The target was a DUF86 domain-containing protein from Methanomicrobiales.

Target sequence: MSEKRDLRIFLTDILNATDKIIRYNQEKDSSQNVSTDKDLEAIIYNLLVLGEATRSIPEDFREEHPEIPWKRMVGMRDKLIHQYWGMQQVTIWNTITRDIPDLREKIRKIIDNYSDRE

Starting minibinder sequence: DEKKKKKKLKKKVKKRLRFFIALLKLAQENGGTNKRVDKWLLSKISKYVKALESDDVEEFEKVLNS

Here is the predicted structure of the unmutated complex.
């Protein structure tokens, strides 16, 4: 199935984006007094990447994995922009520190299952 | 009041434009570009620049609400 290879690419993009977000957030925490706008910008860019990769995941695959918050991920681009300028920094922080690590582990398990069968 | 509203909206448009440009520059500097995200950023940059060139409150509101 030609979509199977494409699906793997998009899932990997999601996983890589979550890895980068976690890493940049850890670097930000280590440099609390020297928190740069570049670290936050890198996190936000990767949240956009995550959202765009999710748009390419087939609907039937999304239905097979209801544990993944697909609607929130697909809407990440518009939601993130409004939350960033809407003074809702707590919501962005919760996304980075709670939702992203949880998502990473769920996506990792899905990818591992695909790799084992291929 | 109208001048004050326009100045406030224009400041928001400029701030967001600088942010979109910063995101695109960061992606290019780190060599990890995503073509779909970068295309979206370029589209936003273009629309925000056109709004600033118009100097029109309605155009400012359009880009800020889009």
């Amino acid at each position: 199935m030609s979509e199977k290879r494409d699906l793997r690419i998009f899932l990997t993009d999601i996983l890589n984006a979550t890895d980068k977000i976690i890493r940049y957030n850890q670097e930000k925490d280590s440099s609390q007094n020297v928190s740069t706008d570049k670290d936050l910008e890198a996190i936000i860019y990767n949240l956009l990447v995550l959202g765009e990769a999710t748009r390419s995941i087939p609907e039937d695959f999304r239905e097979e994995h209801p544990e993944i918050p697909w609607k929130r991920m697909v809407g990440m681009r518009d939601k993130l922009i409004h939350q960033y300028w809407g003074m809702q920094q707590v919501t962005i922080w919760n996304t980075i520190t709670r939702d992203i690590p949880d998502l990473r582990e769920k996506i990792r398990k899905i990818i591992d299952n695909y790799s084992d069968r291929e | 009041d109208e001048k004050k509203k326009k100045k406030k909206l224009k400041k928001k448009v400029k701030k967001r434009l600088r942010f979109f440009i910063a995101l695109l520059k960061l992606a290019q500097e780190n060599g990890g570009t995503n073509k779909r995200v970068d295309k979206w950023l370029l589209s936003k940059i273009s629309k925000y620049v056109k709004a600033l060139e118009s100097d029109d409150v309605e155009e400012f509101e359009k880009v800020l609400n889009s």

Every structure and binding effect described here was computed, not measured.

The first candidate, carrying Ala22Lys+Leu23Ile+Gly32Ile in the binder, was expected to bind far less tightly than the starting design, the initial reference. Leu23 had rested against target Glu41 and Ile44, while Ala22 and Gly32 only grazed the target. The candidate could not be placed reliably, so the cause remained unclear.

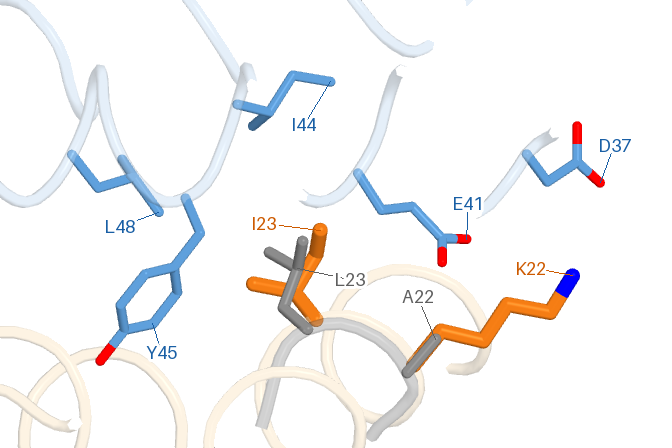
Leu23Ile and Ala22Lys near target Glu41 and Ile44, with old side chains gray, new ones orange and target residues blue. In every panel, a dashed line is a polar contact in that particular model; the text counts only contacts that most of the models share.

Glu29Ser+Arg36Glu+Val37Ala was a predicted loss for binding. In the reference, Glu29 formed a salt bridge with target Lys38, Arg36 hydrogen-bonded to target Ser56, and Val37 sat among target Tyr45, Leu48, Val49 and Glu52. No dependable complex emerged, but alanine may have underfilled that largely hydrophobic patch.

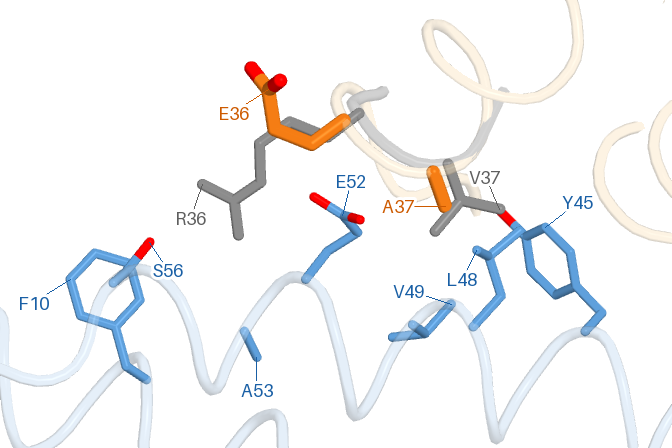
Val37Ala and Arg36Glu with target Leu48, Val49, Glu52 and Ser56.

The Glu29Phe+Asn34Phe+Arg36Tyr+Trp40Asp candidate was predicted to lose much of its affinity. Its position on the target was uncertain. Besides removing the polar side chains at 29 and 36, it replaced Trp40, which had covered target Arg77 and Ile81, with a small acid probably ill suited to isoleucine's nonpolar surface.

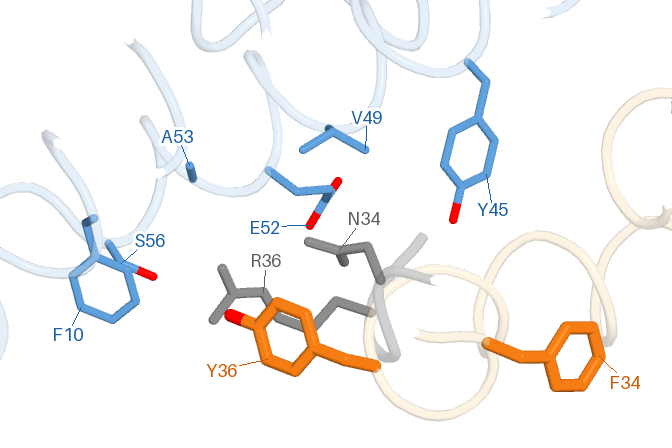
Arg36Tyr and Asn34Phe, overlaid on the earlier design's pose, near target Val49, Glu52 and Ser56.

With Phe19Ile+Phe20Lys+Arg36Glu+Val37Ile, modelled binding deteriorated sharply. On the binder's first helix, Phe19 had contacted target Ile44, Tyr84 and Trp85, and Phe20 had met target Ile81. Losing both rings plausibly cost hydrophobic burial, though there was no trustworthy structure to confirm it.

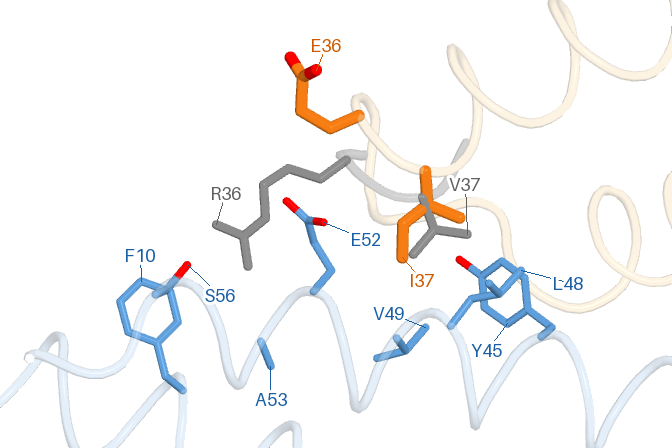
Val37Ile and Arg36Glu beside target Tyr45, Leu48, Glu52 and Ser56.

The sequence containing Ala22Gly+Leu26Val+Asn30Asp bound more tightly in the prediction and became the reference. All three substitutions lay in the first helix. Asn30 had only brushed target Tyr24, whereas Asp30 hydrogen-bonded to it and formed a salt bridge with target Lys20. Val26 kept leucine's contacts with target Glu41 and Ala42, and position 22 stayed peripheral. The new charge pair may have helped, but it was not tested alone.

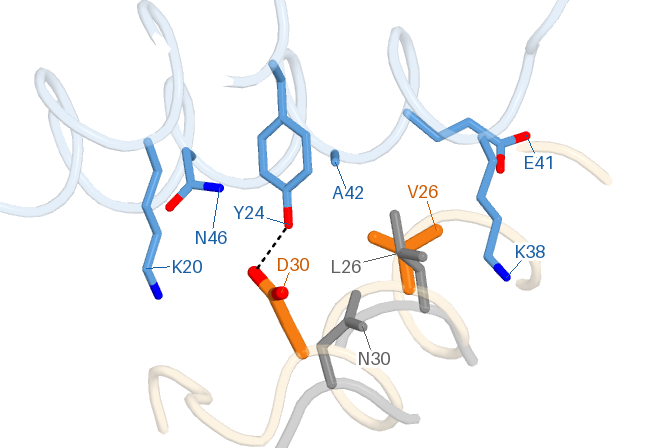
Leu26Val and Asn30Asp with target Lys20, Tyr24, Glu41 and Ala42.

The Leu23Ile+Val26Ser+Leu41Phe candidate was expected to bind much more weakly than this new reference. Ile23 additionally reached target Tyr45, and Phe41 target Leu48, but Ser26 gave up valine's close fit against target Glu41 and Ala42. The added contacts apparently did not compensate.

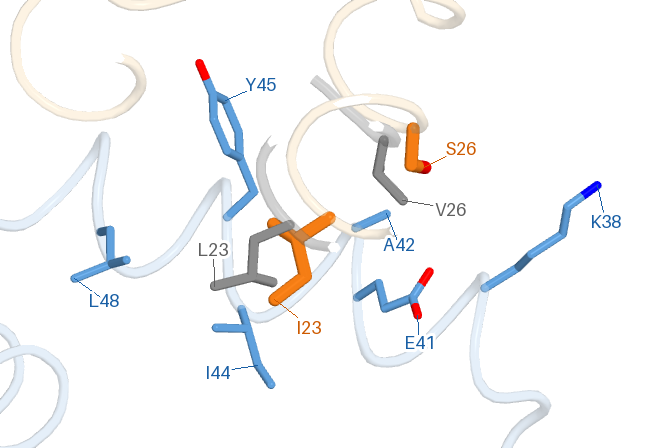
Leu23Ile and Val26Ser against target Glu41, Ala42, Ile44 and Tyr45.

Lys3Glu+Asn34Phe+Asp38Thr+Trp40Phe was a computed gain for binding and was carried forward as the reference. In the binder's loop, Phe34 traded a backbone hydrogen bond to target Tyr45 for broader packing across target Asp13, Val49 and Glu52. Phe40 still covered target Arg77 and Ile81, while Glu3 and Thr38 made no lasting contact. Target Tyr45 lost binder Asp38 and Leu41 as partners but gained Leu23, Val26 and a hydrogen bond from Asp30. Together these changes seemed to outweigh the lost links to target Lys38 and Tyr24.

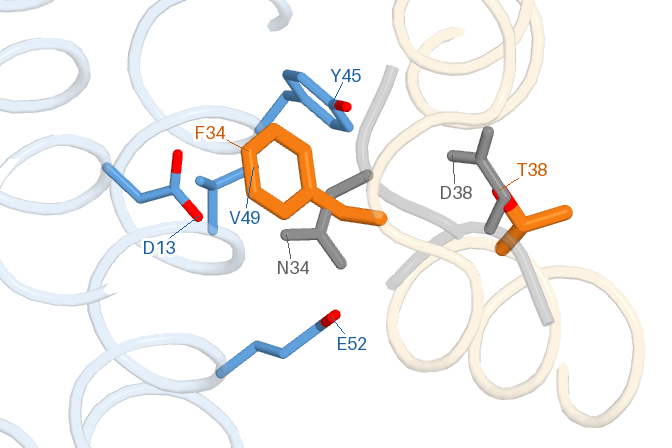
Asn34Phe and Asp38Thr with target Asp13, Tyr45, Val49 and Glu52.

The Phe34Pro+Leu41Ile+Asp56Ser candidate was predicted to suffer a large drop in affinity. Pro34 held on to target Glu52 but not Asp13 or Val49, and neither Ile41 nor Ser56 of the binder made steady contact. Proline may also have reshaped the loop, since binder Thr33 and Arg36 gained polar contacts while Val37 lost its backbone hydrogen bond to target Glu52.

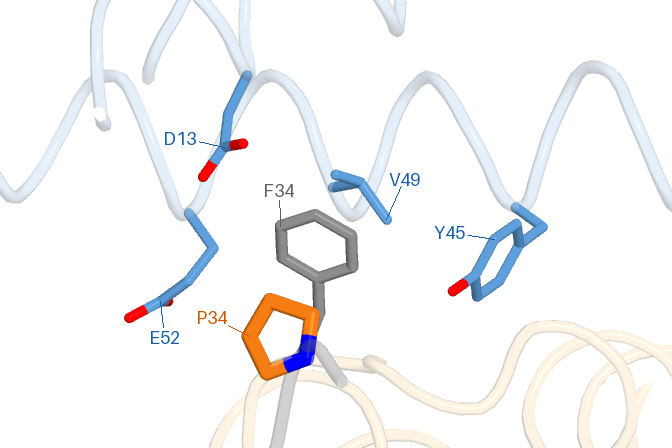
Phe34Pro near target Asp13, Val49 and Glu52.

With Phe19Val+Asp30Tyr+Phe34Met, computed binding fell steeply, and no convincing bound arrangement was found. The substitutions removed two broadly contacting rings and the carboxylate that had engaged target Lys20 and Tyr45. Any of these could have mattered.

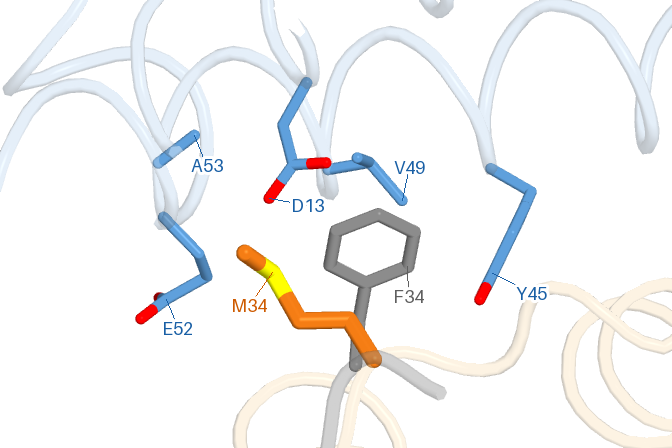
Phe34Met beside target Asp13, Val49 and Glu52.

The sequence containing Leu23Ile+Phe34Met+Phe40His bound far more loosely in the model. Ile23 kept leucine's partners, and His40 even added a hydrogen bond to target Arg77. However, Met34 reached only target Val49, and binder Phe20 came away from target Ile81, suggesting that the extra polar bond could not replace the lost packing.

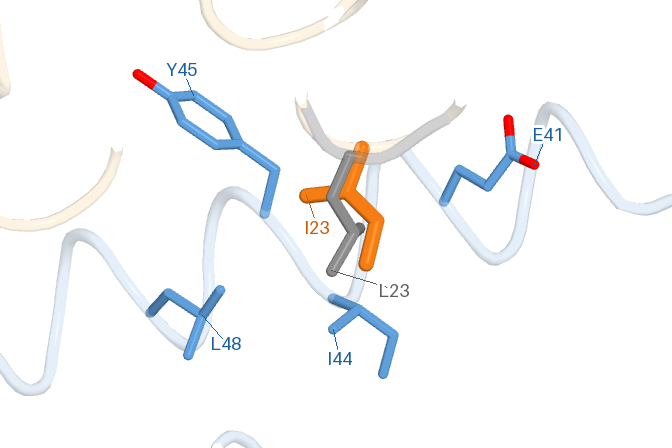
Leu23Ile among target Glu41, Ile44, Tyr45 and Leu48.

The Leu23Tyr+Phe34Tyr+Arg36Ser candidate was expected to bind less tightly than the reference. Tyr34 and Ser36 added hydrogen bonds to target Asp13 and Glu52, respectively. Yet Tyr23 lacked leucine's contact with target Tyr45, and binder Phe19, one turn away, lost target Ile44 and Tyr84. The bulky ring at 23 may have disturbed the seating of the first helix.

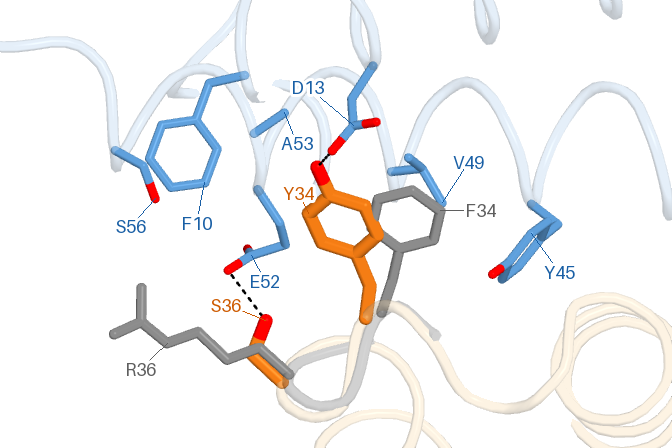
Phe34Tyr and Arg36Ser with target Asp13, Val49, Glu52 and Ala53.

Val26Asn+Phe34Tyr+Phe40Trp+Lys44Asn was predicted to be roughly binding-neutral and was not kept. Tyr34 preserved phenylalanine's contacts, added target Ala53 and hydrogen-bonded to target Asp13. Trp40 covered the same residues as Phe40, while Asn26 lost target Glu41 and binder Val37 lost target Val49. Both alternative rings thus appeared tolerable, although gains and losses may have cancelled.

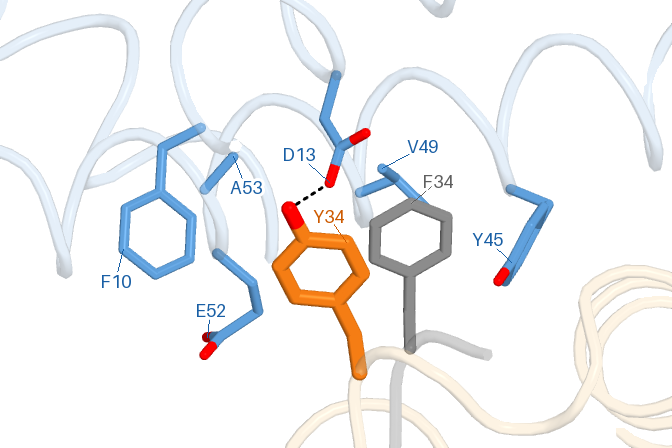
Phe34Tyr near target Asp13, Val49, Glu52 and Ala53.

The Val26Thr+Ala27Val+Phe34Met+Arg36Lys candidate was computed to lose affinity heavily. Val26 and Ala27 had both lain against target Tyr45, so a branched residue at 27 might have crowded that ring, while Met34 removed the loop's aromatic face. Without a reliable complex, this remained conjecture.

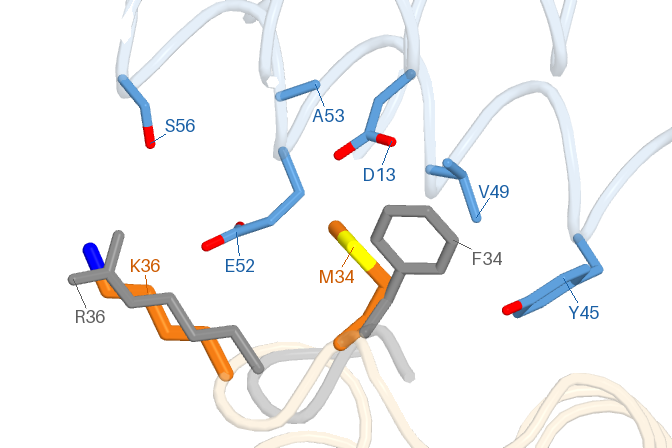
Phe34Met and Arg36Lys with target Asp13, Val49 and Glu52.

With Arg16Phe+Phe34Tyr+Arg36His+Phe40Ile, predicted binding worsened greatly. Phe16 added target Tyr84, His36 hydrogen-bonded to target Glu52, and binder Lys44 engaged target Ile81. Against that, Ile40 no longer reached target Arg77, Tyr34 lacked contact with target Glu52, and binder Phe20 left target Ile81. These mixed changes did not clearly explain so large a loss.

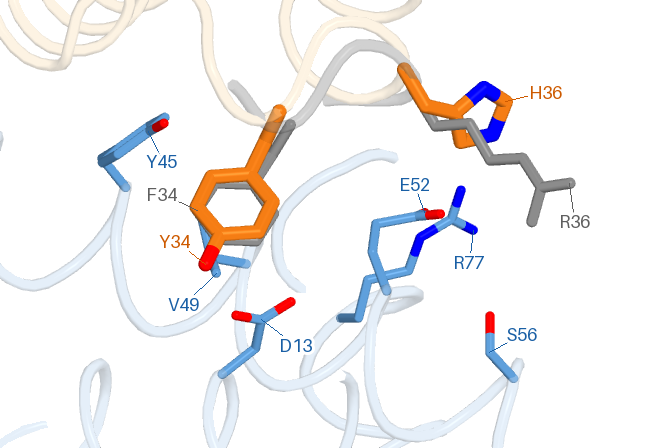
Phe34Tyr and Arg36His with target Asp13, Val49, Glu52 and Arg77.

The sequence containing Arg16Ile+Phe34Asn+Arg36Lys+Lys44Leu was modelled as binding much more loosely. Ile16 and Lys36 preserved existing contacts and Leu44 settled against target Ile81, but Asn34 touched only target Val49. Binder Phe19 also lost target Trp85, and Asp30 its hydrogen bond to target Tyr45, so the weakening probably extended beyond the loop.

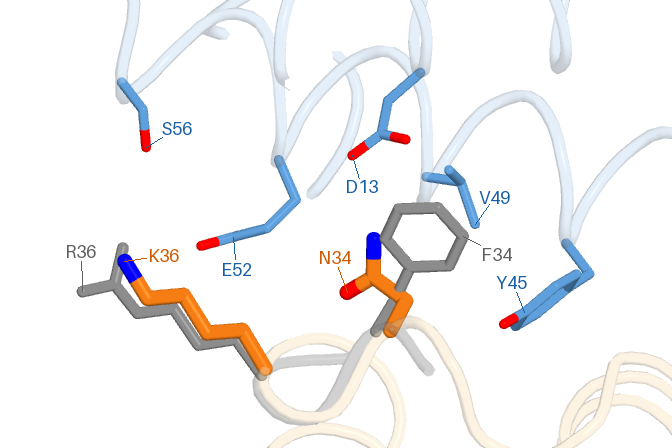
Phe34Asn and Arg36Lys near target Asp13, Tyr45, Val49 and Glu52.

The Leu24Tyr+Lys39Ala+Tyr48Leu+Asp56Ser candidate was expected to bind about as well as the reference, which stayed in place. None of these binder positions consistently touched the target before or after. Binder Phe34 lost its contact with target Glu52, and Val37 its backbone hydrogen bond to the same residue, suggesting that neither interaction was essential.

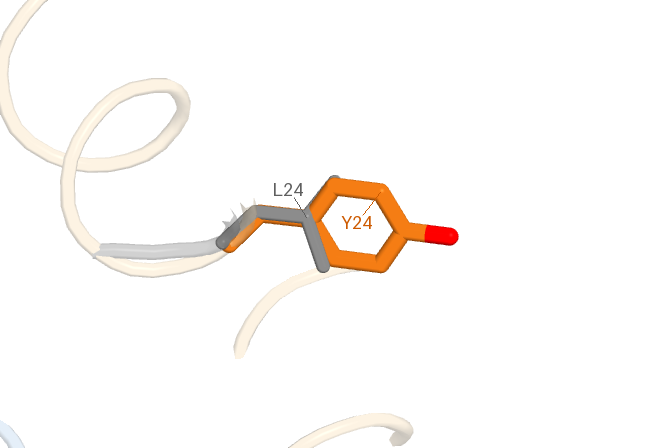
Leu24Tyr, with no target residue near enough to be drawn.

Thr33Arg+Arg36Lys+Leu41Ile was a predicted gain for binding and became the reference. Arg33 in the loop grazed target Asp13. On the second helix, Lys36 leaned on target Glu52 as arginine had, and Ile41 lightly touched target Tyr45 and Leu48. Binder Phe40 gained target Leu48, while the same two interactions with target Glu52 disappeared again. Positive charge near the target's Asp13 or better seating of the second helix may have helped, but the contacts did not settle this.

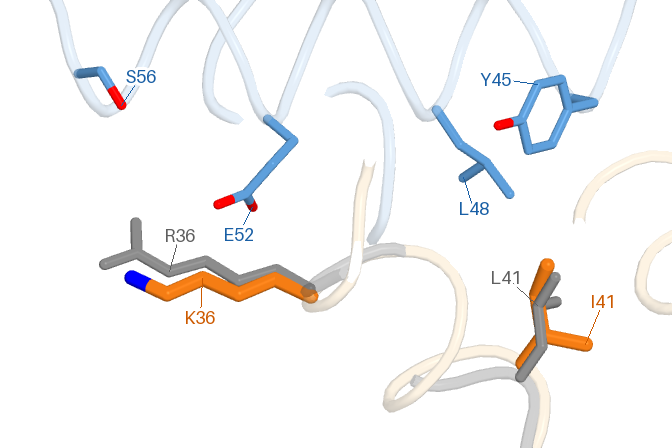
Arg36Lys and Leu41Ile with target Tyr45, Leu48, Glu52 and Ser56.

That candidate was the best overall, with far better predicted binding than the start. It carried Lys3Glu+Ala22Gly+Leu26Val+Asn30Asp+Thr33Arg+Asn34Phe+Arg36Lys+Asp38Thr+Trp40Phe+Leu41Ile, and its interface was modelled with confidence.

Final sequence: DEEKKKKKLKKKVKKRLRFFIGLLKVAQEDGGRFKKVTKFILSKISKYVKALESDDVEEFEKVLNS

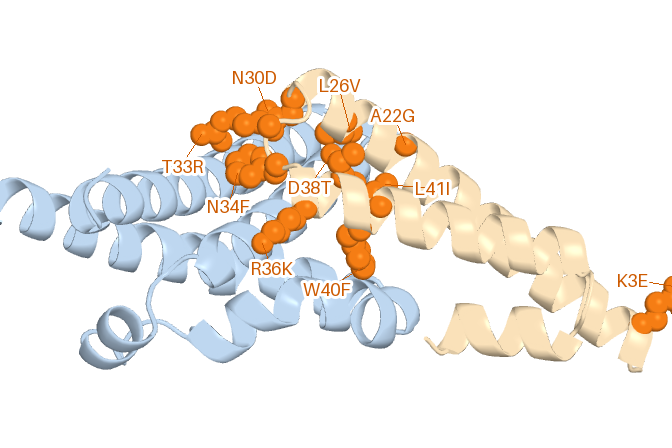
The whole final complex, with the target pale blue, the binder pale orange and side chains that differ from the start as orange spheres.

The predictions favored a binder that covered the target helix from Glu41 to Glu52 with mostly hydrophobic side chains. Binder Leu23, Val26, Ala27 and Val37 surrounded target Tyr45 with compact aliphatic groups, and Asp30 supplied a hydrogen bond to it. Rings suited the flanks: binder Phe19 on target Ile44 and Trp85, Phe20 on target Ile81, Phe34 on target Asp13 and Val49, and Phe40 on target Leu48, Arg77 and Ile81. Tyrosine at 34 and tryptophan at 40 appeared acceptable, and every improved design had arginine or lysine at 36, beside target Glu52.

Because substitutions always came in groups, what to avoid remained an inference. The predictions disfavored candidates that removed the rings at binder positions 19, 20, 34 or 40, replaced Leu23 or Val37, enlarged Ala27, or gave up the positive charge at 36. They generally favored keeping the packing intact over adding hydrogen bonds at its expense.